# Designing a nanobody against a PadR family regulator

The target is a PadR family transcriptional regulator from Bacillota. The site is mostly helical and mixes aromatic and aliphatic side chains with charged ones.

Target sequence: MNPQFKKGVLELCVLVLVKQKDQYGYELAQNLTNQIAIAEGSLYPLLRRMTKDQYLRTYTAKSSEGPPRKYYQLSDLGEKYMEELISEWNVFQGSVNNLIKEATEG

Starting nanobody: QLQLVESGGGLVQAGGSMRLSCAASGSILHAKVGWHRQAPGKQRELVAAITITGTNYDDSVKGRFTISRDNTKNTVYLQMNSLKVEDTAVYYCARESLLFGNYYYWGQGTQVTVSS

Here is the predicted structure of the unmutated complex.
């Protein structure tokens, strides 16, 4: 899939993950790859952009293992953005599910 | 589905001013919203765009046109000053999908005619 075509979907995934807890980049990469395929090298540019757009904040703190890490935290603006992304996703998902139902139950 | 409705077009003399509006049926805050125009016999071209972080303009309109938005009304504006005959076109509002880049919701367009 062209990364530009799924940009907002990946943003939504990042936002919902950091809503659960603040995470550093490697941790986010692991949690994302457990759920969906992501293009190699696409996560860190995305995190940089989301931080510049103020959807995420960052801080440095000691992790449970290894050296201090840069953590990503959901901002108030990021939470509002996440809600809009969820709304748009639900409309899209509903439309696709209706088409699937028509093909498999008709 | 998101609907975009342009208004404010019409006939204006060269050197005059006009303000276009684009009313959206949903939120525009986090989306890239742009004004495009299509003159007779030409391809549609981006004129101005606004995102949460800023604005950008085609070189042909810099200093004359200003894009702005009112998020409480879900409306984007294009203030057009010092209009030239070359600005005559149908003007379209477009909002990029939040989920899928390079996919846009389009309005129906509003005609702007600049007479000499």
């Amino acid at each position: 899939m062209n990364p530009q075509f799924k940009k907002g979907v990946l943003e939504l995934c990042v936002l919902v993950l950091v809503k659960q807890k603040d995470q550093y980049g490697y941790e986010l990469a692991q949690n994302l790859t457990n759920q969906i395929a992501i293009a190699e090298g696409s996560l860190y540019p995305l995190l940089r952009r989301m931080t510049k757009d103020q959807y995420l904040r960052t801080y440095t703190a000691k992790s449970s293992e290894g050296p201090p890490r840069k953590y990503y935290q959901l901002s108030d603006l990021g939470e509002k953005y996440m809600e809009e992304l969820i709304s748009e996703w639900n409309v899209f998902q509903g439309s696709v599910n209706n088409l699937i139902k028509e093909a498999t139950e008709g | 589905q998101l609907q975009l409705v342009e208004s404010g077009g019409g006939l204006v003399q060269a050197g005059g001013s006009m303000r276009l509006s684009c009313a959206a049926s949903g939120s525009i805050l986090h989306a890239k919203v742009g004004w495009h125009r299509q003159a007779p016999g030409k391809q549609r071209e981006l004129v101005a765009a606004i995102t949460i972080t800023g604005t950008n303009y085609d070189d042909s309109v810099k200093g004359r046109f200003t894009i702005s938005r009112d998020n409480t009304k879900n409306t984007v504006y294009l203030q057009m000053n010092s209009l030239k005959v070359e600005d005559t076109a149908v003007y379209y509002c477009a909002r990029e999908s939040l989920l899928f880049g390079n996919y846009y919701y389009w309005g129906q367009g509003t005609q702007v005619t600049v007479s000499s």

All structures here are computed, and each mutation's effect is inferred from prediction rather than measured. Numbering runs sequentially along each chain, without an antibody scheme. Each step mutates the reference, the best design so far, in its binding loops (CDRs).

## Step 1: Gly101Pro

Problem: What does proline do at CDR3 position 101?

Solution: Predicted binding is essentially unchanged, so glycine stays. Gly101 shares a backbone hydrogen bond with target Gln4, whereas proline only grazes that region. The bond appears dispensable.

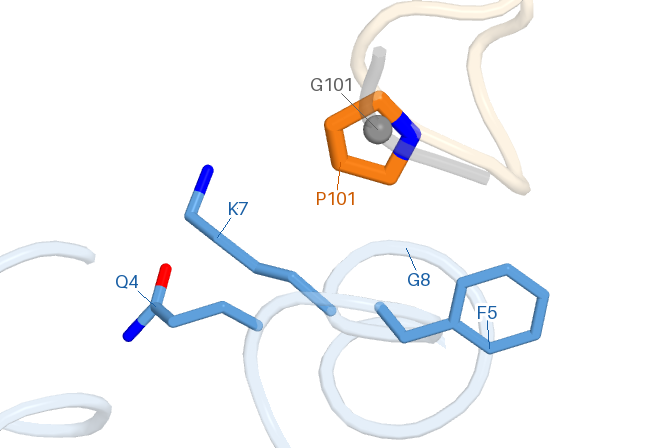
Gly101Pro, with the old residue gray, the new orange, and target Gln4, Phe5, Lys7 and Gly8 blue. Throughout, dashed lines are the polar contacts of just the one model drawn; the text follows the consensus of the predictions, so the two can differ.

## Step 2: Ile52Arg

Problem: How does arginine compare with isoleucine in CDR2?

Solution: It scores above the reference and is kept. Ile52 has no consistent contact, while arginine hydrogen-bonds to the backbone of target Asp53 and rests against Leu77. Its length and polar tip probably bring this target loop within reach.

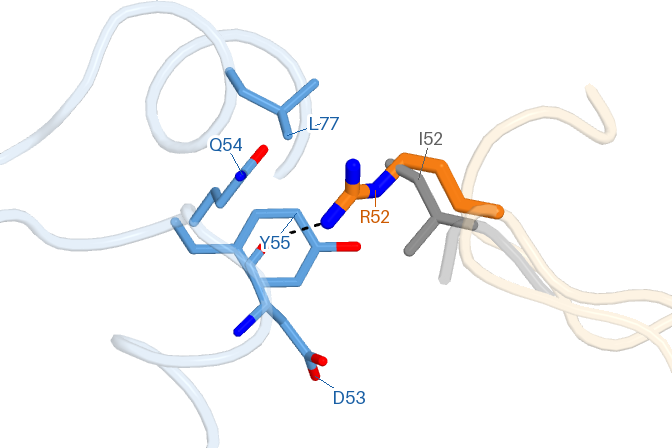
Ile52Arg with target Asp53, Gln54, Tyr55 and Leu77.

## Step 3: His30Asp+Glu96Tyr

Problem: What follows from adding an acid to CDR1 and removing one from CDR3?

Solution: Predicted binding is greatly reduced, and both are dropped. His30 hydrogen-bonds to target Tyr55 and lies against Leu77, Tyr81 and Glu84; binder Glu96 has no stable partner. The mutant cannot be placed reliably. Aspartate might repel target Glu84, but neither mutation is tested alone.

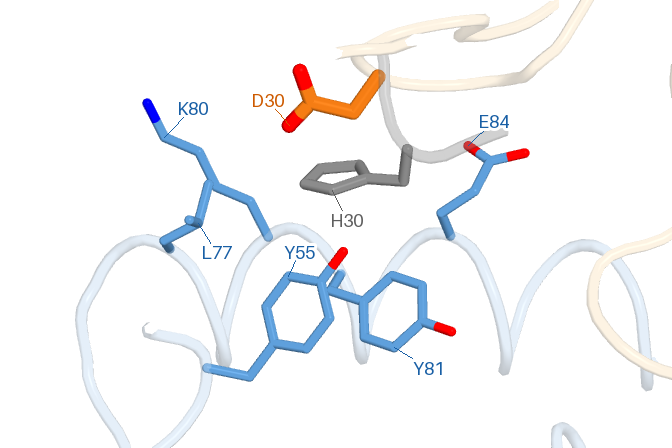
His30Asp with target Tyr55, Leu77, Tyr81 and Glu84.

## Step 4: Ser97Arg

Problem: How does arginine fare at CDR3 position 97?

Solution: It scores below the reference, so serine remains. A hydrogen bond to target Glu88 gives way to one from the binder backbone to target Gln4. Binder Leu99 also loses its bond to target Gly8, suggesting that the larger residue shifts the loop.

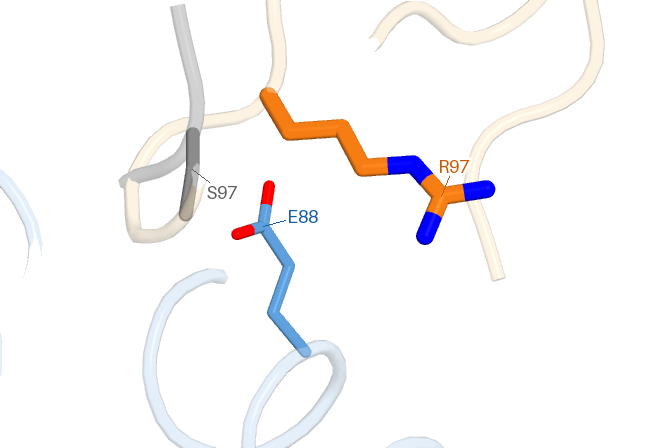
Ser97Arg with target Glu88.

## Step 5: His30Arg

Problem: What happens with arginine at CDR1 position 30?

Solution: Predicted binding is reduced, and the reference stands. Arginine keeps target Tyr81 and forms a salt bridge with Glu84, but gives up Tyr55 and Leu77. Binder Arg52 also loses its hydrogen bond. The charge pair apparently cannot repay these losses.

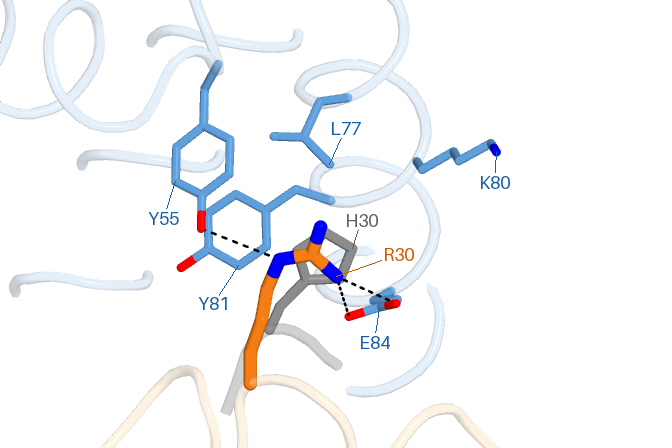
His30Arg with target Tyr55, Leu77, Tyr81 and Glu84.

## Step 6: His30Phe

Problem: What about phenylalanine at the same position?

Solution: Predicted binding is improved, making this the reference. Histidine's hydrogen bond disappears, but the new ring nestles among target Tyr55, Leu77, Lys80, Tyr81 and Glu84. This patch seems to reward broad nonpolar packing, to which even charged residues can contribute their carbon stems.

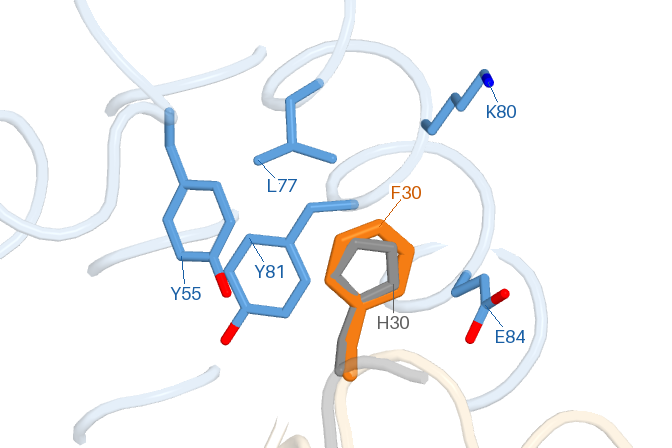
His30Phe with target Tyr55, Leu77, Lys80, Tyr81 and Glu84.

## Step 7: Leu99Gln

Problem: What does a polar side chain do at CDR3 position 99?

Solution: It scores far below the reference and is discarded. Leucine contacts target Val9, Glu88 and Trp89, with a backbone bond to Gly8. Glutamine hydrogen-bonds to the target backbone at Val9 and Leu85 but loses Gly8 and Trp89. Burying an amide in these largely hydrophobic surroundings is probably costly.

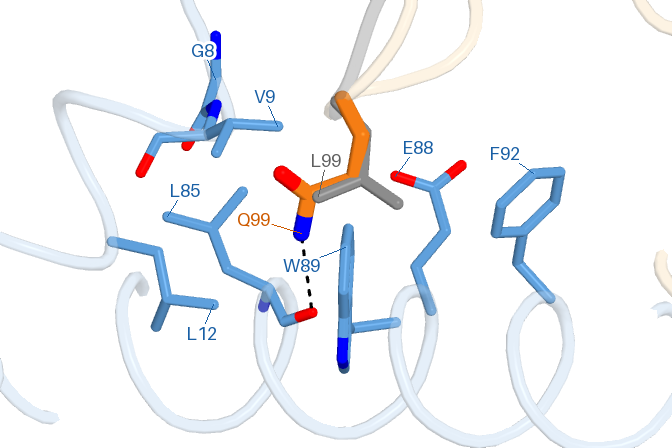
Leu99Gln with target Gly8, Val9, Leu85 and Trp89.

## Step 8: Leu98Trp

Problem: How does a larger hydrophobic residue fare at CDR3 position 98?

Solution: Predicted binding is sharply reduced, so leucine stays. Leu98 sits against target Glu84 and Glu88, tryptophan against Leu85 and Glu88. Binder residues 98, 99 and 101 lose their backbone hydrogen bonds, suggesting that the bulky ring unseats the loop.

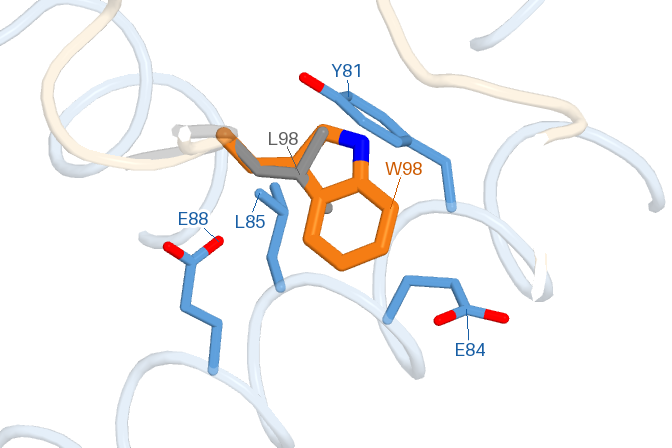
Leu98Trp with target Tyr81, Glu84, Leu85 and Glu88.

## Step 9: Arg52Ile+Tyr104Asp

Problem: What if CDR2 regains isoleucine while CDR3 takes an aspartate?

Solution: The pair scores far below the reference and is dropped. Isoleucine loses the bond to target Asp53, which probably matters given step 2. Neither residue at 104 contacts the target consistently, yet binder Gly101 and Tyr105 lose hydrogen bonds, so aspartate may act indirectly.

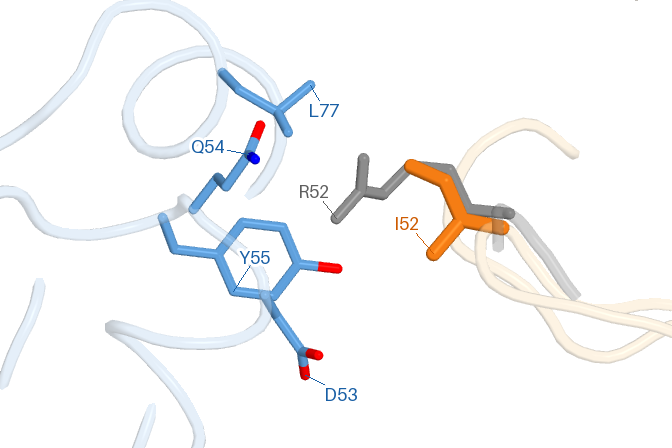
Arg52Ile with target Asp53, Gln54, Tyr55 and Leu77.

## Step 10: Leu29Arg+Asn102Glu

Problem: What do a positive charge in CDR1 and a negative one in CDR3 do?

Solution: They score about level with the reference, and neither is kept. Position 29 stays peripheral, while 102 goes from brushing target Gln4 to leaning on Phe5. Binder Arg52 gains a hydrogen bond to target Tyr55, perhaps offset by binder Ser97 and Tyr105 losing theirs to target Glu88.

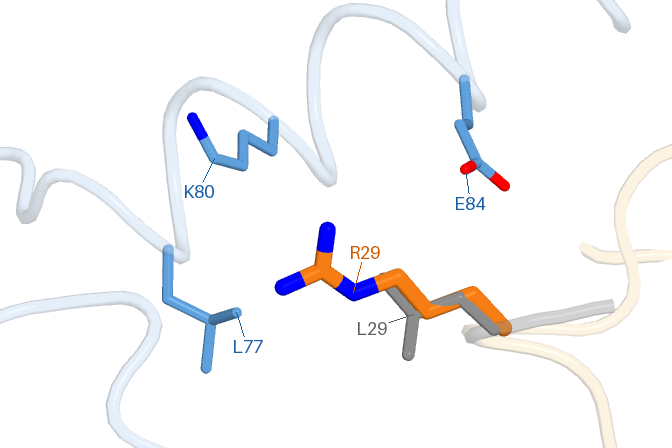
Leu29Arg with target Leu77, Lys80 and Glu84.

## Step 11: Gly101Arg+Asn102Met

Problem: How do two longer side chains affect CDR3?

Solution: Predicted binding is about the same, and the reference holds. Beyond glycine's backbone contact, arginine reaches target Glu11 for a salt bridge and Tyr81 for a hydrogen bond; methionine settles against target Gln4. Arginine also approaches the target's positive Lys7, which may cancel the gains.

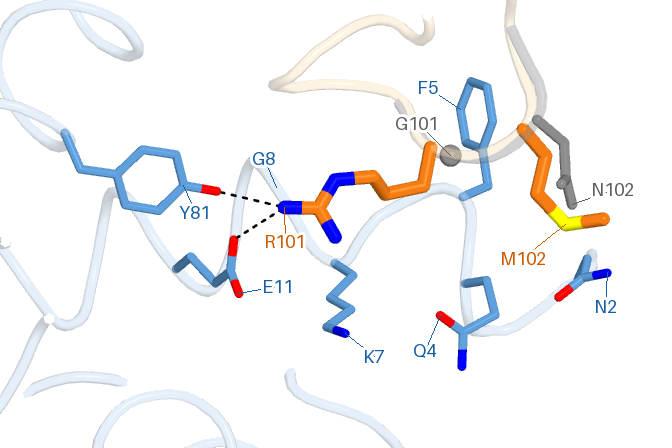
Gly101Arg+Asn102Met with target Gln4, Lys7, Glu11 and Tyr81.

## Step 12: Phe30Ile

Problem: How does a branched aliphatic residue compare at CDR1 position 30?

Solution: It scores below the reference, so phenylalanine stays. Isoleucine retains target Leu77, Tyr81 and Glu84 but misses Tyr55 and Lys80. A flat ring probably spans the patch better.

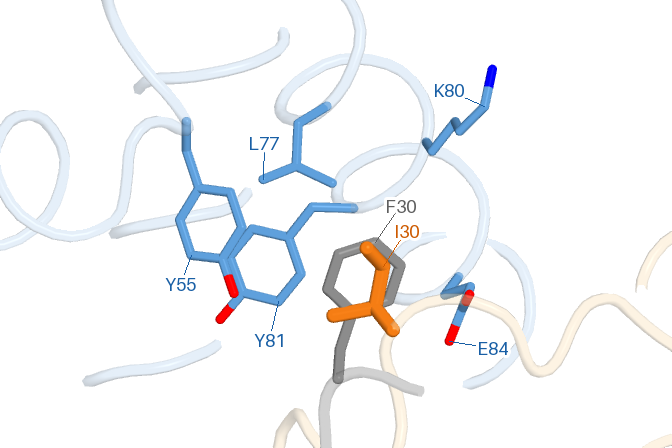
Phe30Ile with target Tyr55, Leu77, Lys80, Tyr81 and Glu84.

## Step 13: Gly101Lys+Asn102Glu

Problem: What do adjacent opposite charges do in CDR3?

Solution: The pair scores above the reference and is carried forward. In place of glycine's backbone bond, lysine lies along target Gln4, forms a salt bridge with Glu11 and hydrogen-bonds to Tyr81. It avoids arginine's close approach to target Lys7, possibly explaining the contrast with step 11. Glu102 only skims target Phe5, but neither mutation's contribution is isolated.

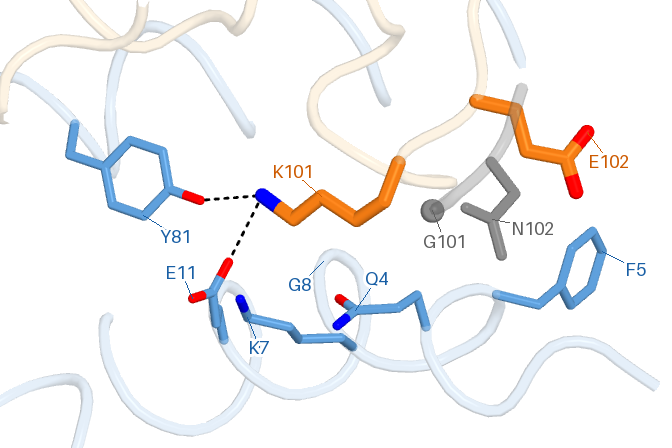
Gly101Lys+Asn102Glu with target Gln4, Phe5, Lys7, Glu11 and Tyr81.

## Step 14: Phe30Ile

Problem: How does this CDR1 mutation fare alongside the altered CDR3?

Solution: Predicted binding is again reduced, and the ring is retained. This time isoleucine loses target Tyr55 and Glu84. Missing Tyr55 in both backgrounds suggests that reaching it matters.

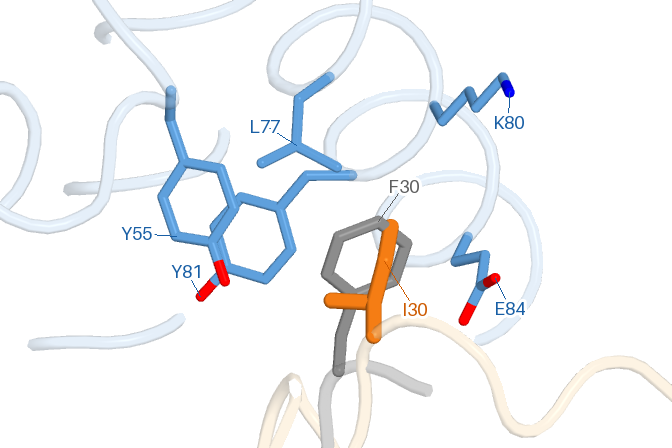
Phe30Ile with target Tyr55, Leu77, Lys80, Tyr81 and Glu84.

## Step 15: Glu96Ala

Problem: What does trimming CDR3 position 96 do?

Solution: Predicted binding is effectively unchanged, so glutamate stays. Neither residue engages the target steadily. This tolerance hints that step 3's drop involves His30Asp or tyrosine's bulk more than the lost charge.

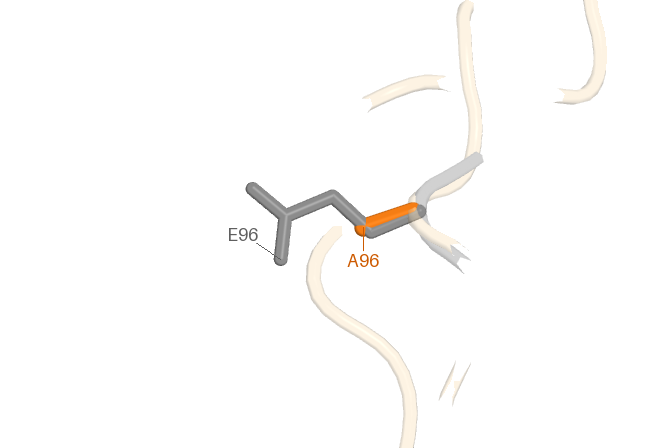
Glu96Ala, with no target residue near enough to draw.

## Step 16: Leu99Phe

Problem: How does an aromatic ring fare at CDR3 position 99?

Solution: It scores below the reference and is set aside. Phenylalanine touches more of the target, but its backbone bond moves from target Gly8 to Phe5, and binder Lys101 loses target Glu11 and Tyr81. The extra bulk seems to displace its neighbors.

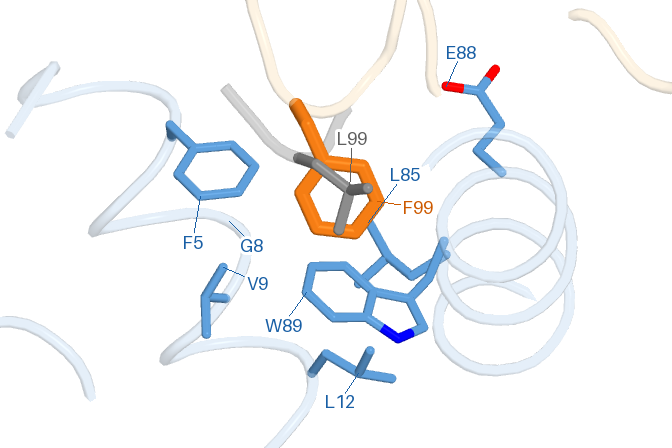
Leu99Phe with target Phe5, Gly8, Val9, Leu85 and Trp89.

## What the predictions favor

The best design, His30Phe+Ile52Arg+Gly101Lys+Asn102Glu, scores far above the start and has a confidently predicted interface.

Final sequence: QLQLVESGGGLVQAGGSMRLSCAASGSILFAKVGWHRQAPGKQRELVAAITRTGTNYDDSVKGRFTISRDNTKNTVYLQMNSLKVEDTAVYYCARESLLFKEYYYWGQGTQVTVSS

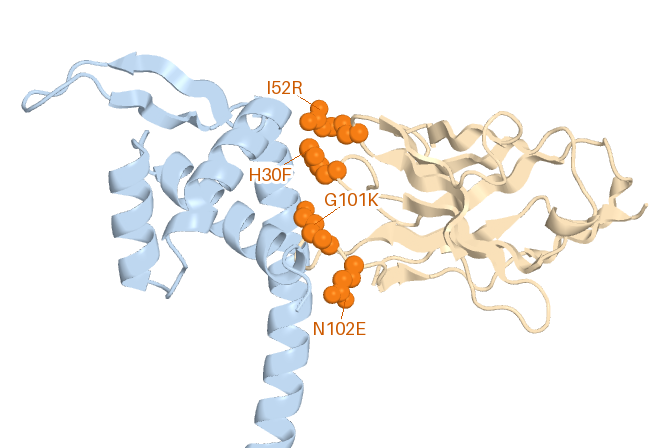
The final complex, with the target pale blue, the binder pale orange and mutated side chains as orange spheres.

The predictions favor phenylalanine at binder position 30, covering the target patch around Tyr55, Leu77 and Tyr81, and a long hydrogen-bond donor, arginine, at 52 to reach the backbone of target Asp53.

In CDR3 they favor leucines at 98 and 99 against the target helix bearing Glu88 and Trp89, plus Lys101, accompanied by Glu102, reaching target Glu11. Other modelled contacts come from positions never mutated: Phe100 against target Phe5 and Phe92, Arg95 paired with target Glu88, and Ser27 bonded to target Glu84.

They disfavor arginine or isoleucine at 30, arginine at 97, tryptophan at 98, and glutamine or phenylalanine at 99. New contacts appear to help little when they cost the surrounding loop its fit.